# Reading a minibinder's interface with a bacterial acetyltransferase

Let's begin with a glutamate. It sat in a loop of our target, a bacterial GNAT-family acetyltransferase, offering a partner both a backbone to pair with and a negative charge. Facing it was a 64-residue minibinder. Every structure and binding verdict here came from prediction, with nothing measured.

The target: MSFHVRPIEAEDRALVEGALNEAWGSVRVVSRGKLWNPLDLPGIVAERGGNLVGLVTYRHEAAVTEVVTLDSFAEGVGVGSALLEAVADAARDQGKASLWLITTNDNIPAIGFYQRRGWDMVALHHGALARSRRLKPEIPTHGLDGVPIDHEIEFRLAL

The starting binder: SYRKAGVEIDPAIDLEEKEANVKFRDEDGRTQTWIVYFRNFRELARLTRRALEKFIRNKRPRDV

Backbone model:
Amino acid sequence: MSFHVRPIEAEDRALVEGALNEAWGSVRVVSRGKLWNPLDLPGIVAERGGNLVGLVTYRHEAAVTEVVTLDSFAEGVGVGSALLEAVADAARDQGKASLWLITTNDNIPAIGFYQRRGWDMVALHHGALARSRRLKPEIPTHGLDGVPIDHEIEFRLAL
Amino acid sequence: SYRKAGVEIDPAIDLEEKEANVKFRDEDGRTQTWIVYFRNFRELARLTRRALEKFIRNKRPRDV
């Protein structure tokens, strides 16, 4: 089975809004204590047969690019990896030195996933979820198998 | 269907195409359907668990 990645275009706004609402319950995302609307950010979609199977949104800073959201609705074909490669290409095209992202401490599969792909675990933001919940109270307290969701873990990738 | 971590899980498996449409429904009635592409039943089980973990985390500040 194959899929294609491509930049989000203006015509995709309704499709992207629908996917973000379905995935997140809203178009609001908290990262490092700040609230973002991914609809206002550049992004890349993954499509299979005209259906959306993945989405990444990002934002360029002066020297780095943050991956703000990464969503996959298909498993087993490398959608997440392809989307991250596309963000890396976009960041290189803008002369950025690295990518960075945050995941929560309970997201064990993501922690392994990023390290296997050369991302460096550079920081633990201890207790960060207390502030995040003030901005987005619907964040659950525990993940699968009862793991508490308390901290943010920062990963970076040199480009 | 079966249940794990308070989520109802209903896979519809297509052995010919080696893909499954897995429906998740939480206790609040929120639903999503995930597509899992697998080579064998061990991989189907593993990838379904990954999809379930992502479904549960959908109300977090970020899921990257």
């Amino acid at each position: 089975m194959s899929f294609h990645v491509r930049p989000i275009e203006a015509e995709d706004r309704a499709l992207v809004e629908g996917a973000l609402n379905e995935a997140w319950g809203s178009v609001r995302v908290v990262s490092r204590g700040k609230l973002w609307n991914p609809l206002d950010l550049p992004g890349i979609v993954a499509e299979r047969g005209g259906n959306l199977v993945g989405l990444v949104t990002y934002r360029h800073e002066a020297a780095v690019t943050e991956v703000v959201t990464l969503d996959s609705f298909a498993e087993g074909v490398g959608v997440g990896s392809a989307l991250l490669e596309a963000v890396a290409d976009a960041a290189r095209d803008q002369g950025k030195a690295s990518l960075w992202l945050i995941t929560t401490n309970d997201n064990i599969p993501a922690i392994g996933f990023y390290q296997r792909r050369g991302w460096d675990m550079v920081a633990l933001h201890h207790g960060a979820l207390a502030r995040s919940r003030r901005l987005k109270p619907e964040i659950p307290t525990h993940g699968l198998d009862g793991v508490p969701i308390d901290h943010e873990i920062e990963f970076r990738l040199a480009l | 269907s079966y249940r794990k971590a308070g989520v109802e899980i209903d896979p519809a498996i297509d052995l010919e195409e080696k893909e499954a449409n897995v429906k998740f429904r939480d206790e609040d009635g929120r639903t999503q359907t995930w597509i899992v592409y697998f080579r064998n039943f061990r991989e189907l089980a593993r990838l379904t668990r990954r999809a379930l973990e992502k479904f549960i985390r959908n109300k977090r500040p970020r899921d990257v």

That glutamate was target E75. The binder's fourth strand paired with its loop, the binder's helix lay against its side chain, and the tail reached further across the site. Each mutant was compared with the template, meaning the best design up to that point.

## 1. W34Y

Our first mutant, W34Y, ranked higher and became the template. On the fourth strand, tryptophan had covered target S72, F73 and E75, whereas tyrosine rested on F73 alone. Binder R62 also lost backbone partners on the target, so the contacts left the gain unexplained.

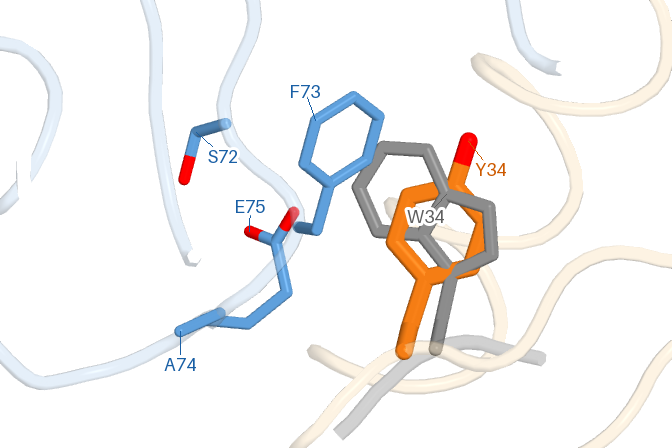
W34Y, old side chain gray and new orange, with target S72, F73 and E75 in blue. Throughout, dashed lines are the polar contacts of just the one model drawn; the discussion ignores those that don't recur across predictions.

## 2. Y37Q and K54Y

With Y37Q in the strand and K54Y in the helix, the modelled interface deteriorated sharply. Y37 had hydrogen-bonded to target R48, and K54 had formed a salt bridge with target E75. The mutant could not be placed reliably, and this pairing could not tell us which mutation was responsible.

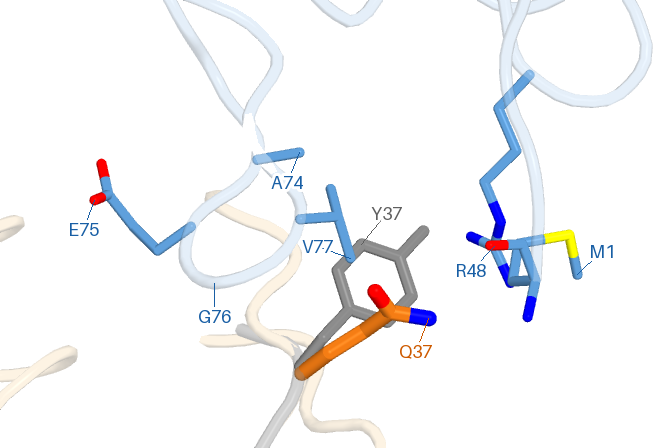
Y37Q laid onto the earlier pose, near target M1, R48 and V77.

## 3. Y37V

Y37V was predicted to bind better and was carried forward. Valine gave up target R48 but kept the packing against M1 and V77 and the backbone hydrogen bond to E75. Its branched side chain suits a strand, which may have steadied that pairing.

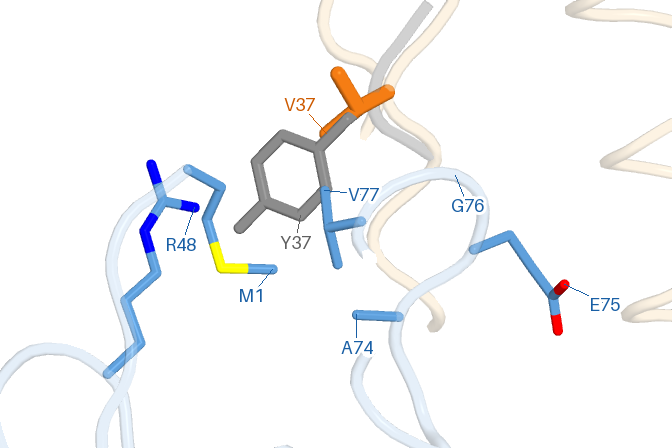
Y37V beside target M1, R48, E75 and V77.

## 4. T33Y

T33Y left the ranking about level, so the template stayed. Threonine and tyrosine alike only grazed target F73 from this strand position. The pose moved and the tail traded contacts, but the added ring apparently found little to hold.

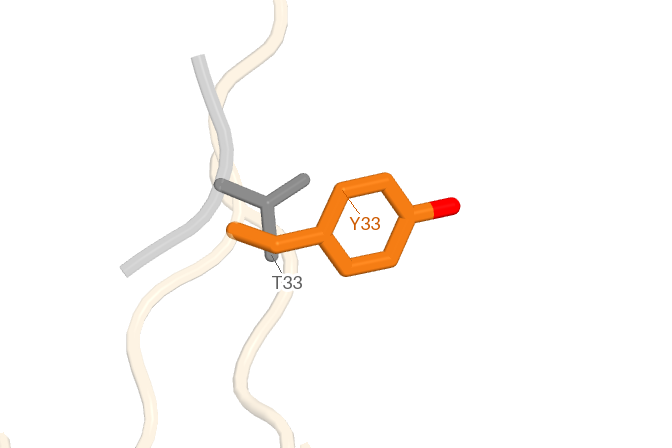
T33Y, with no target residue close enough to draw.

## 5. R62K

Out in the tail, R62K made little predicted difference and was set aside. Arginine had lain against target W24, V29 and T69, while lysine found no lasting partner. That packing, it seems, contributed little in this template.

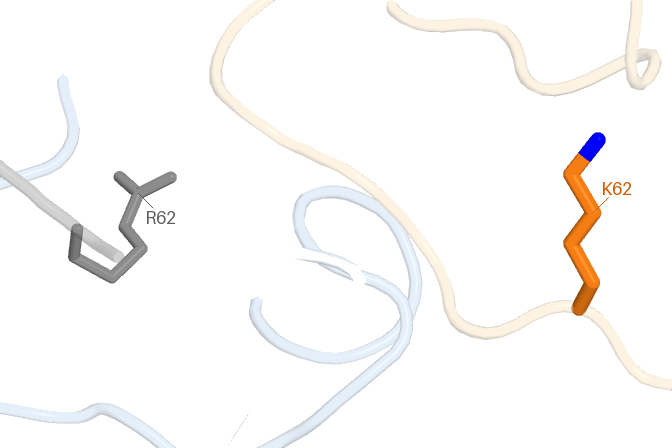
R62K, with the old binder laid onto the new pose and no target residue near enough to draw.

## 6. R60E

Reversing a tail charge with R60E also ranked about the same, and the template held. The salt bridge to target D106 vanished, along with packing on P140 and I149, leaving I139. Binder R57 gained a hydrogen bond to target T104, perhaps compensating.

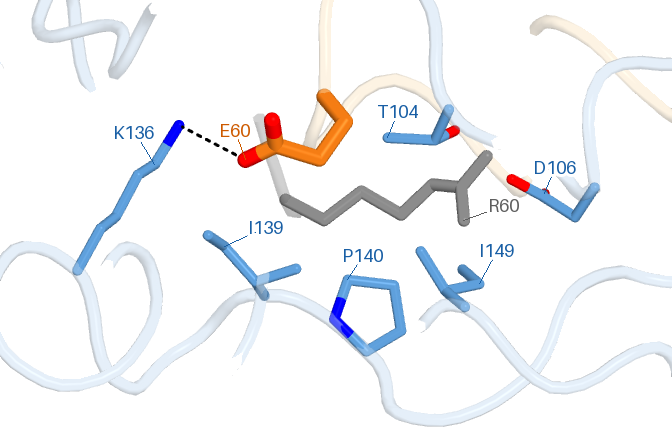
R60E among target D106, I139, P140 and I149.

## 7. V37S

V37S was expected neither to help nor to hurt, and valine stayed. Serine lost the packing against target M1 and V77 but preserved the backbone bond to E75. Notice what survived: the main chain probably mattered more here than hydrophobic contact.

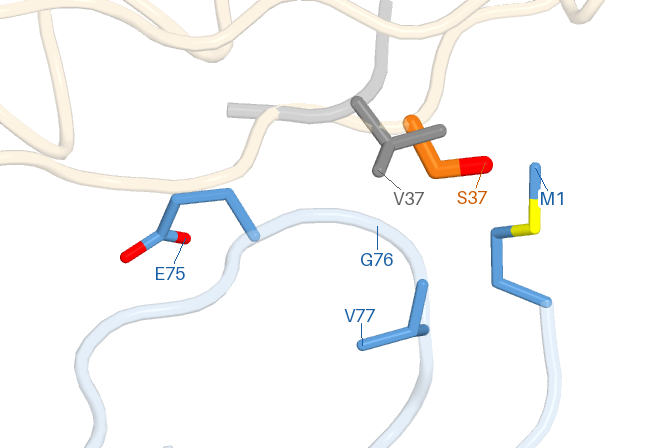
V37S beside target M1, E75 and V77.

## 8. A5S and R57E

Together, A5S and R57E ranked lower. A5, in a binder loop, had merely brushed target L144, and serine made no stable contact. In the helix, R57 had bridged to target D106; glutamate reached target L144 but put a negative charge near D106. Repulsion was a plausible cause, though neither mutation was tested alone.

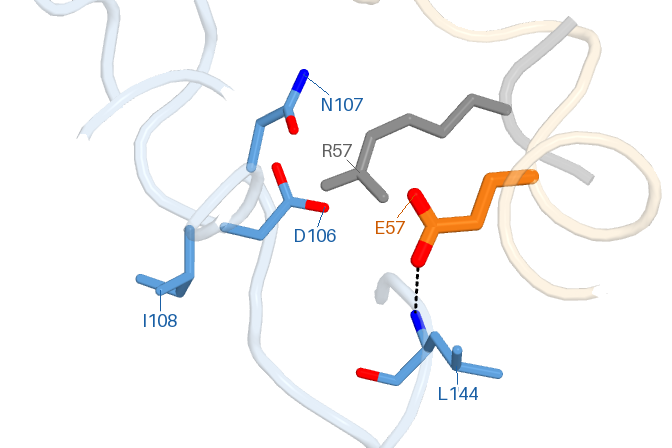
R57E near target D106, N107 and L144.

## 9. E53P

E53P was predicted to bind far worse. The glutamate had packed against target L144, despite sitting near the similarly charged D145, and the mutant had no dependable pose. Proline lacks the backbone hydrogen that a helix needs, so it probably disrupted the binder's own structure.

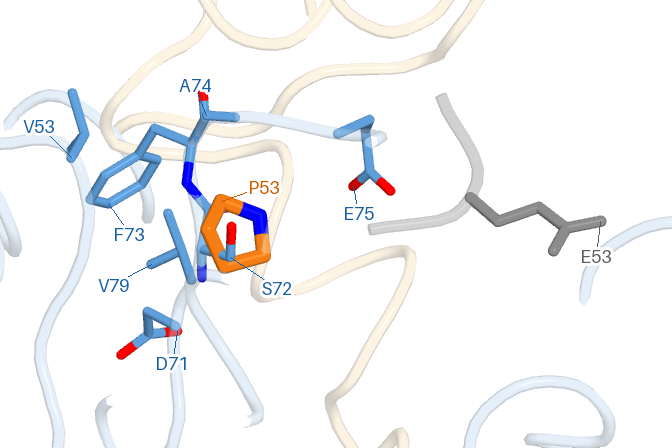
E53P laid onto the earlier pose, with target D71, F73 and E75.

## 10. I56V and R60Y

With I56V and R60Y, the modelled interface improved greatly, and both entered the template. In the helix, the shorter valine nearly let go of target L144. In the tail, tyrosine gave up the salt bridge to target D106 and lay along E138, I139 and P140, where isoleucine and proline offered a ring some nonpolar surface.

The neighbors adjusted too: binder N58 paired its backbone with target G25, R57 hydrogen-bonded to target T104, and P61 met target W24. This rearrangement may explain the gain, but the credit belonged to the pair.

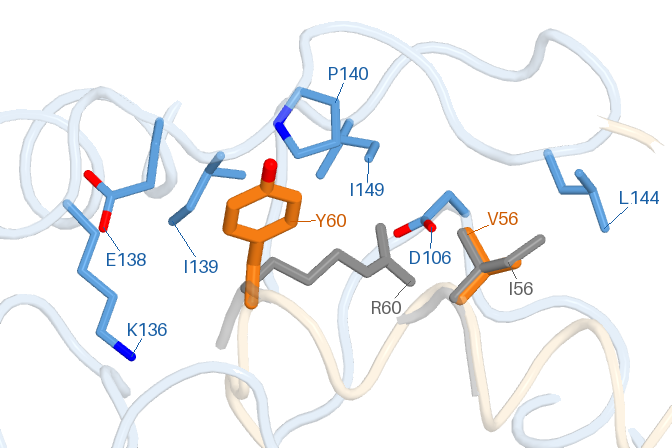
R60Y and I56V with target E138, I139, P140 and L144.

## 11. R57Y and R62L

The mutant carrying R57Y and R62L ranked far lower. In this template, both arginines had formed salt bridges with target D106. Tyrosine only skimmed that region, while leucine kept packing on target T104 and I139 but offered no charge. Losing the positive partners of D106 probably hurt, although the two effects could not be separated.

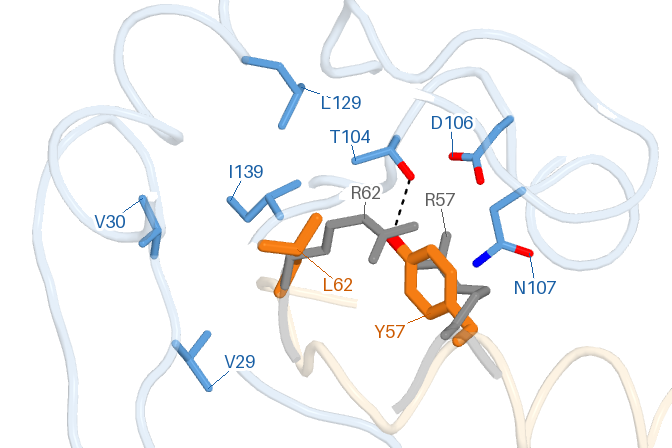
R62L and R57Y around target T104, D106, N107 and I139.

## 12. P61R

P61R roughly tied with the template and was not kept. Arginine retained this tail position's packing on target W24 and V29, adding a salt bridge to D71 and hydrogen bonds to L70 and K136. However, the binder lost backbone bonds to target V30 and G25, so gains and losses may have cancelled.

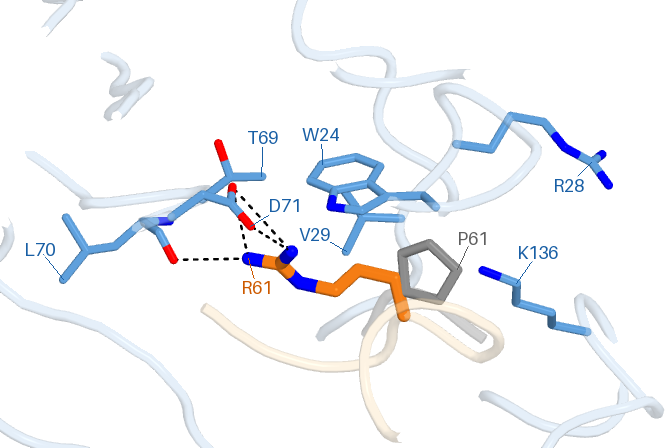
P61R among target W24, V29, L70, D71 and K136.

## 13. Y34M

Back on the strand, Y34M was expected to hurt badly. Methionine still touched target F73 and even added E75, yet distant backbone bonds to target G25 and V30 disappeared. Perhaps tyrosine's rigid ring set the binder's position better than either a flexible chain or the bulkier tryptophan.

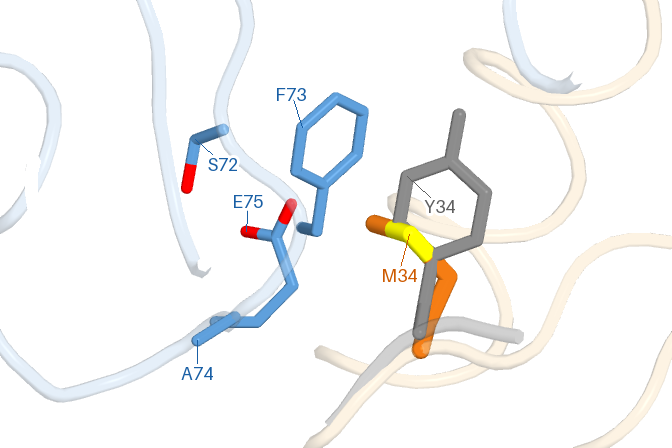
Y34M beside target F73 and E75.

## 14. Y34A and K59N

Combining Y34A with K59N sent the ranking far down. Y34 had leaned on target F73, and K59, at the helix's end, had paired its backbone with target G25. No trustworthy pose emerged. Losing the ring fitted the methionine result, but K59N could also have contributed.

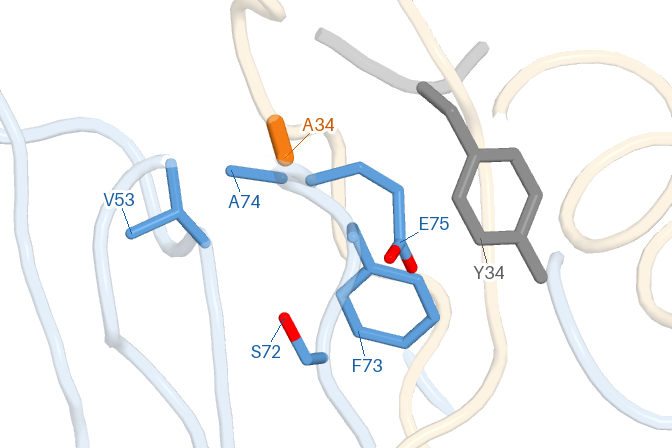
Y34A laid onto the earlier pose, near target S72, F73 and E75.

## 15. K54Y

On its own, K54Y was predicted to bind much worse. Tyrosine packed against target E75 but could not replace lysine's salt bridge. The binder shifted, losing backbone bonds to target G25 and V30. The charge pair likely anchored the helix, which could also account for the second mutant's result.

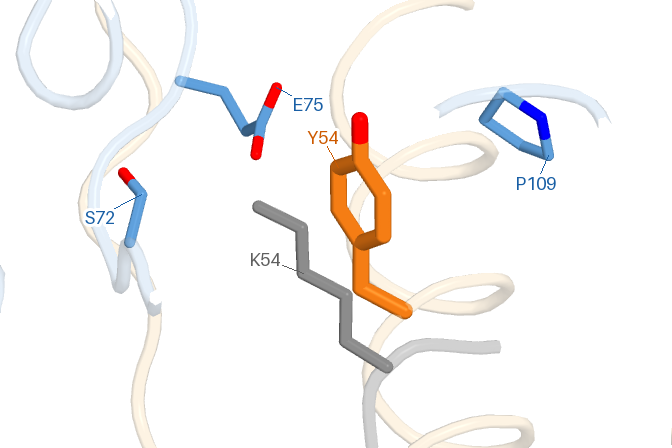
K54Y with target S72, E75 and P109.

## 16. K59L

With K59L, the modelled interface deteriorated severely. Lysine's backbone had bonded to target G25; leucine instead settled against target P140 and I149. The pose changed, and binder Y60 lost target E138 and I139. The new hydrophobic side chain may have competed for that patch and pulled the helix end out of place.

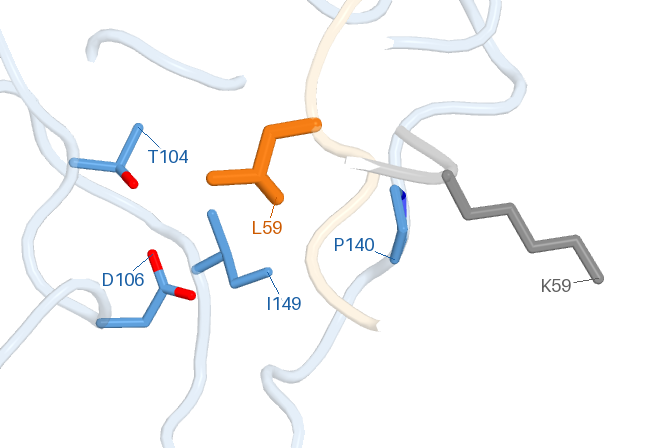
K59L, with the old binder laid onto the new pose, near target P140 and I149.

## What this target asked of a binder

The best design carried W34Y, Y37V, I56V and R60Y. It ranked far above the start, with a confidently predicted interface.

Its sequence: SYRKAGVEIDPAIDLEEKEANVKFRDEDGRTQTYIVVFRNFRELARLTRRALEKFVRNKYPRDV

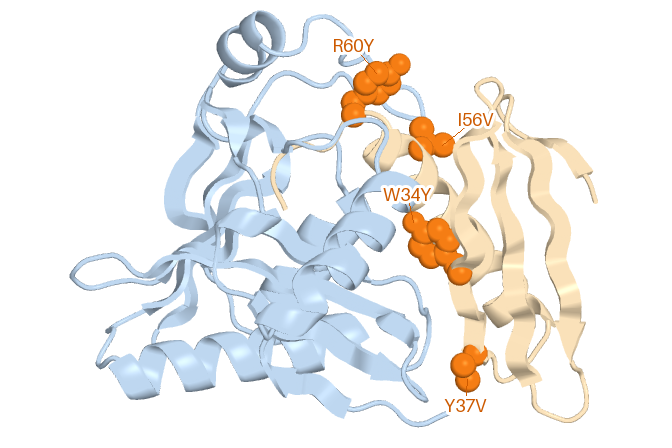
The final complex, target pale blue and binder pale orange, with side chains changed from the start as orange spheres.

So what should you take away? Along the binder's strand, the predictions favored tyrosine at 34 against target F73, and backbone pairing from 35 and 37 to the target's F73–E75 loop. A small valine or serine sufficed at 37.

In the helix, they favored lysine at 54 facing target E75 and, on evidence from paired mutations, arginine at 57 near target D106. In the tail, they favored tyrosine at 60 along target E138–P140, tested together with valine at 56. That arrangement also brought binder R62 to target D106, with backbone bonds to target G25 and V30.

The predictions argued against proline at 53, a nonaromatic residue at 34, leucine at 59, and removing the positive charge at 54 or at both 57 and 62. Extra contacts brought no predicted benefit when the backbone pairing slipped with them.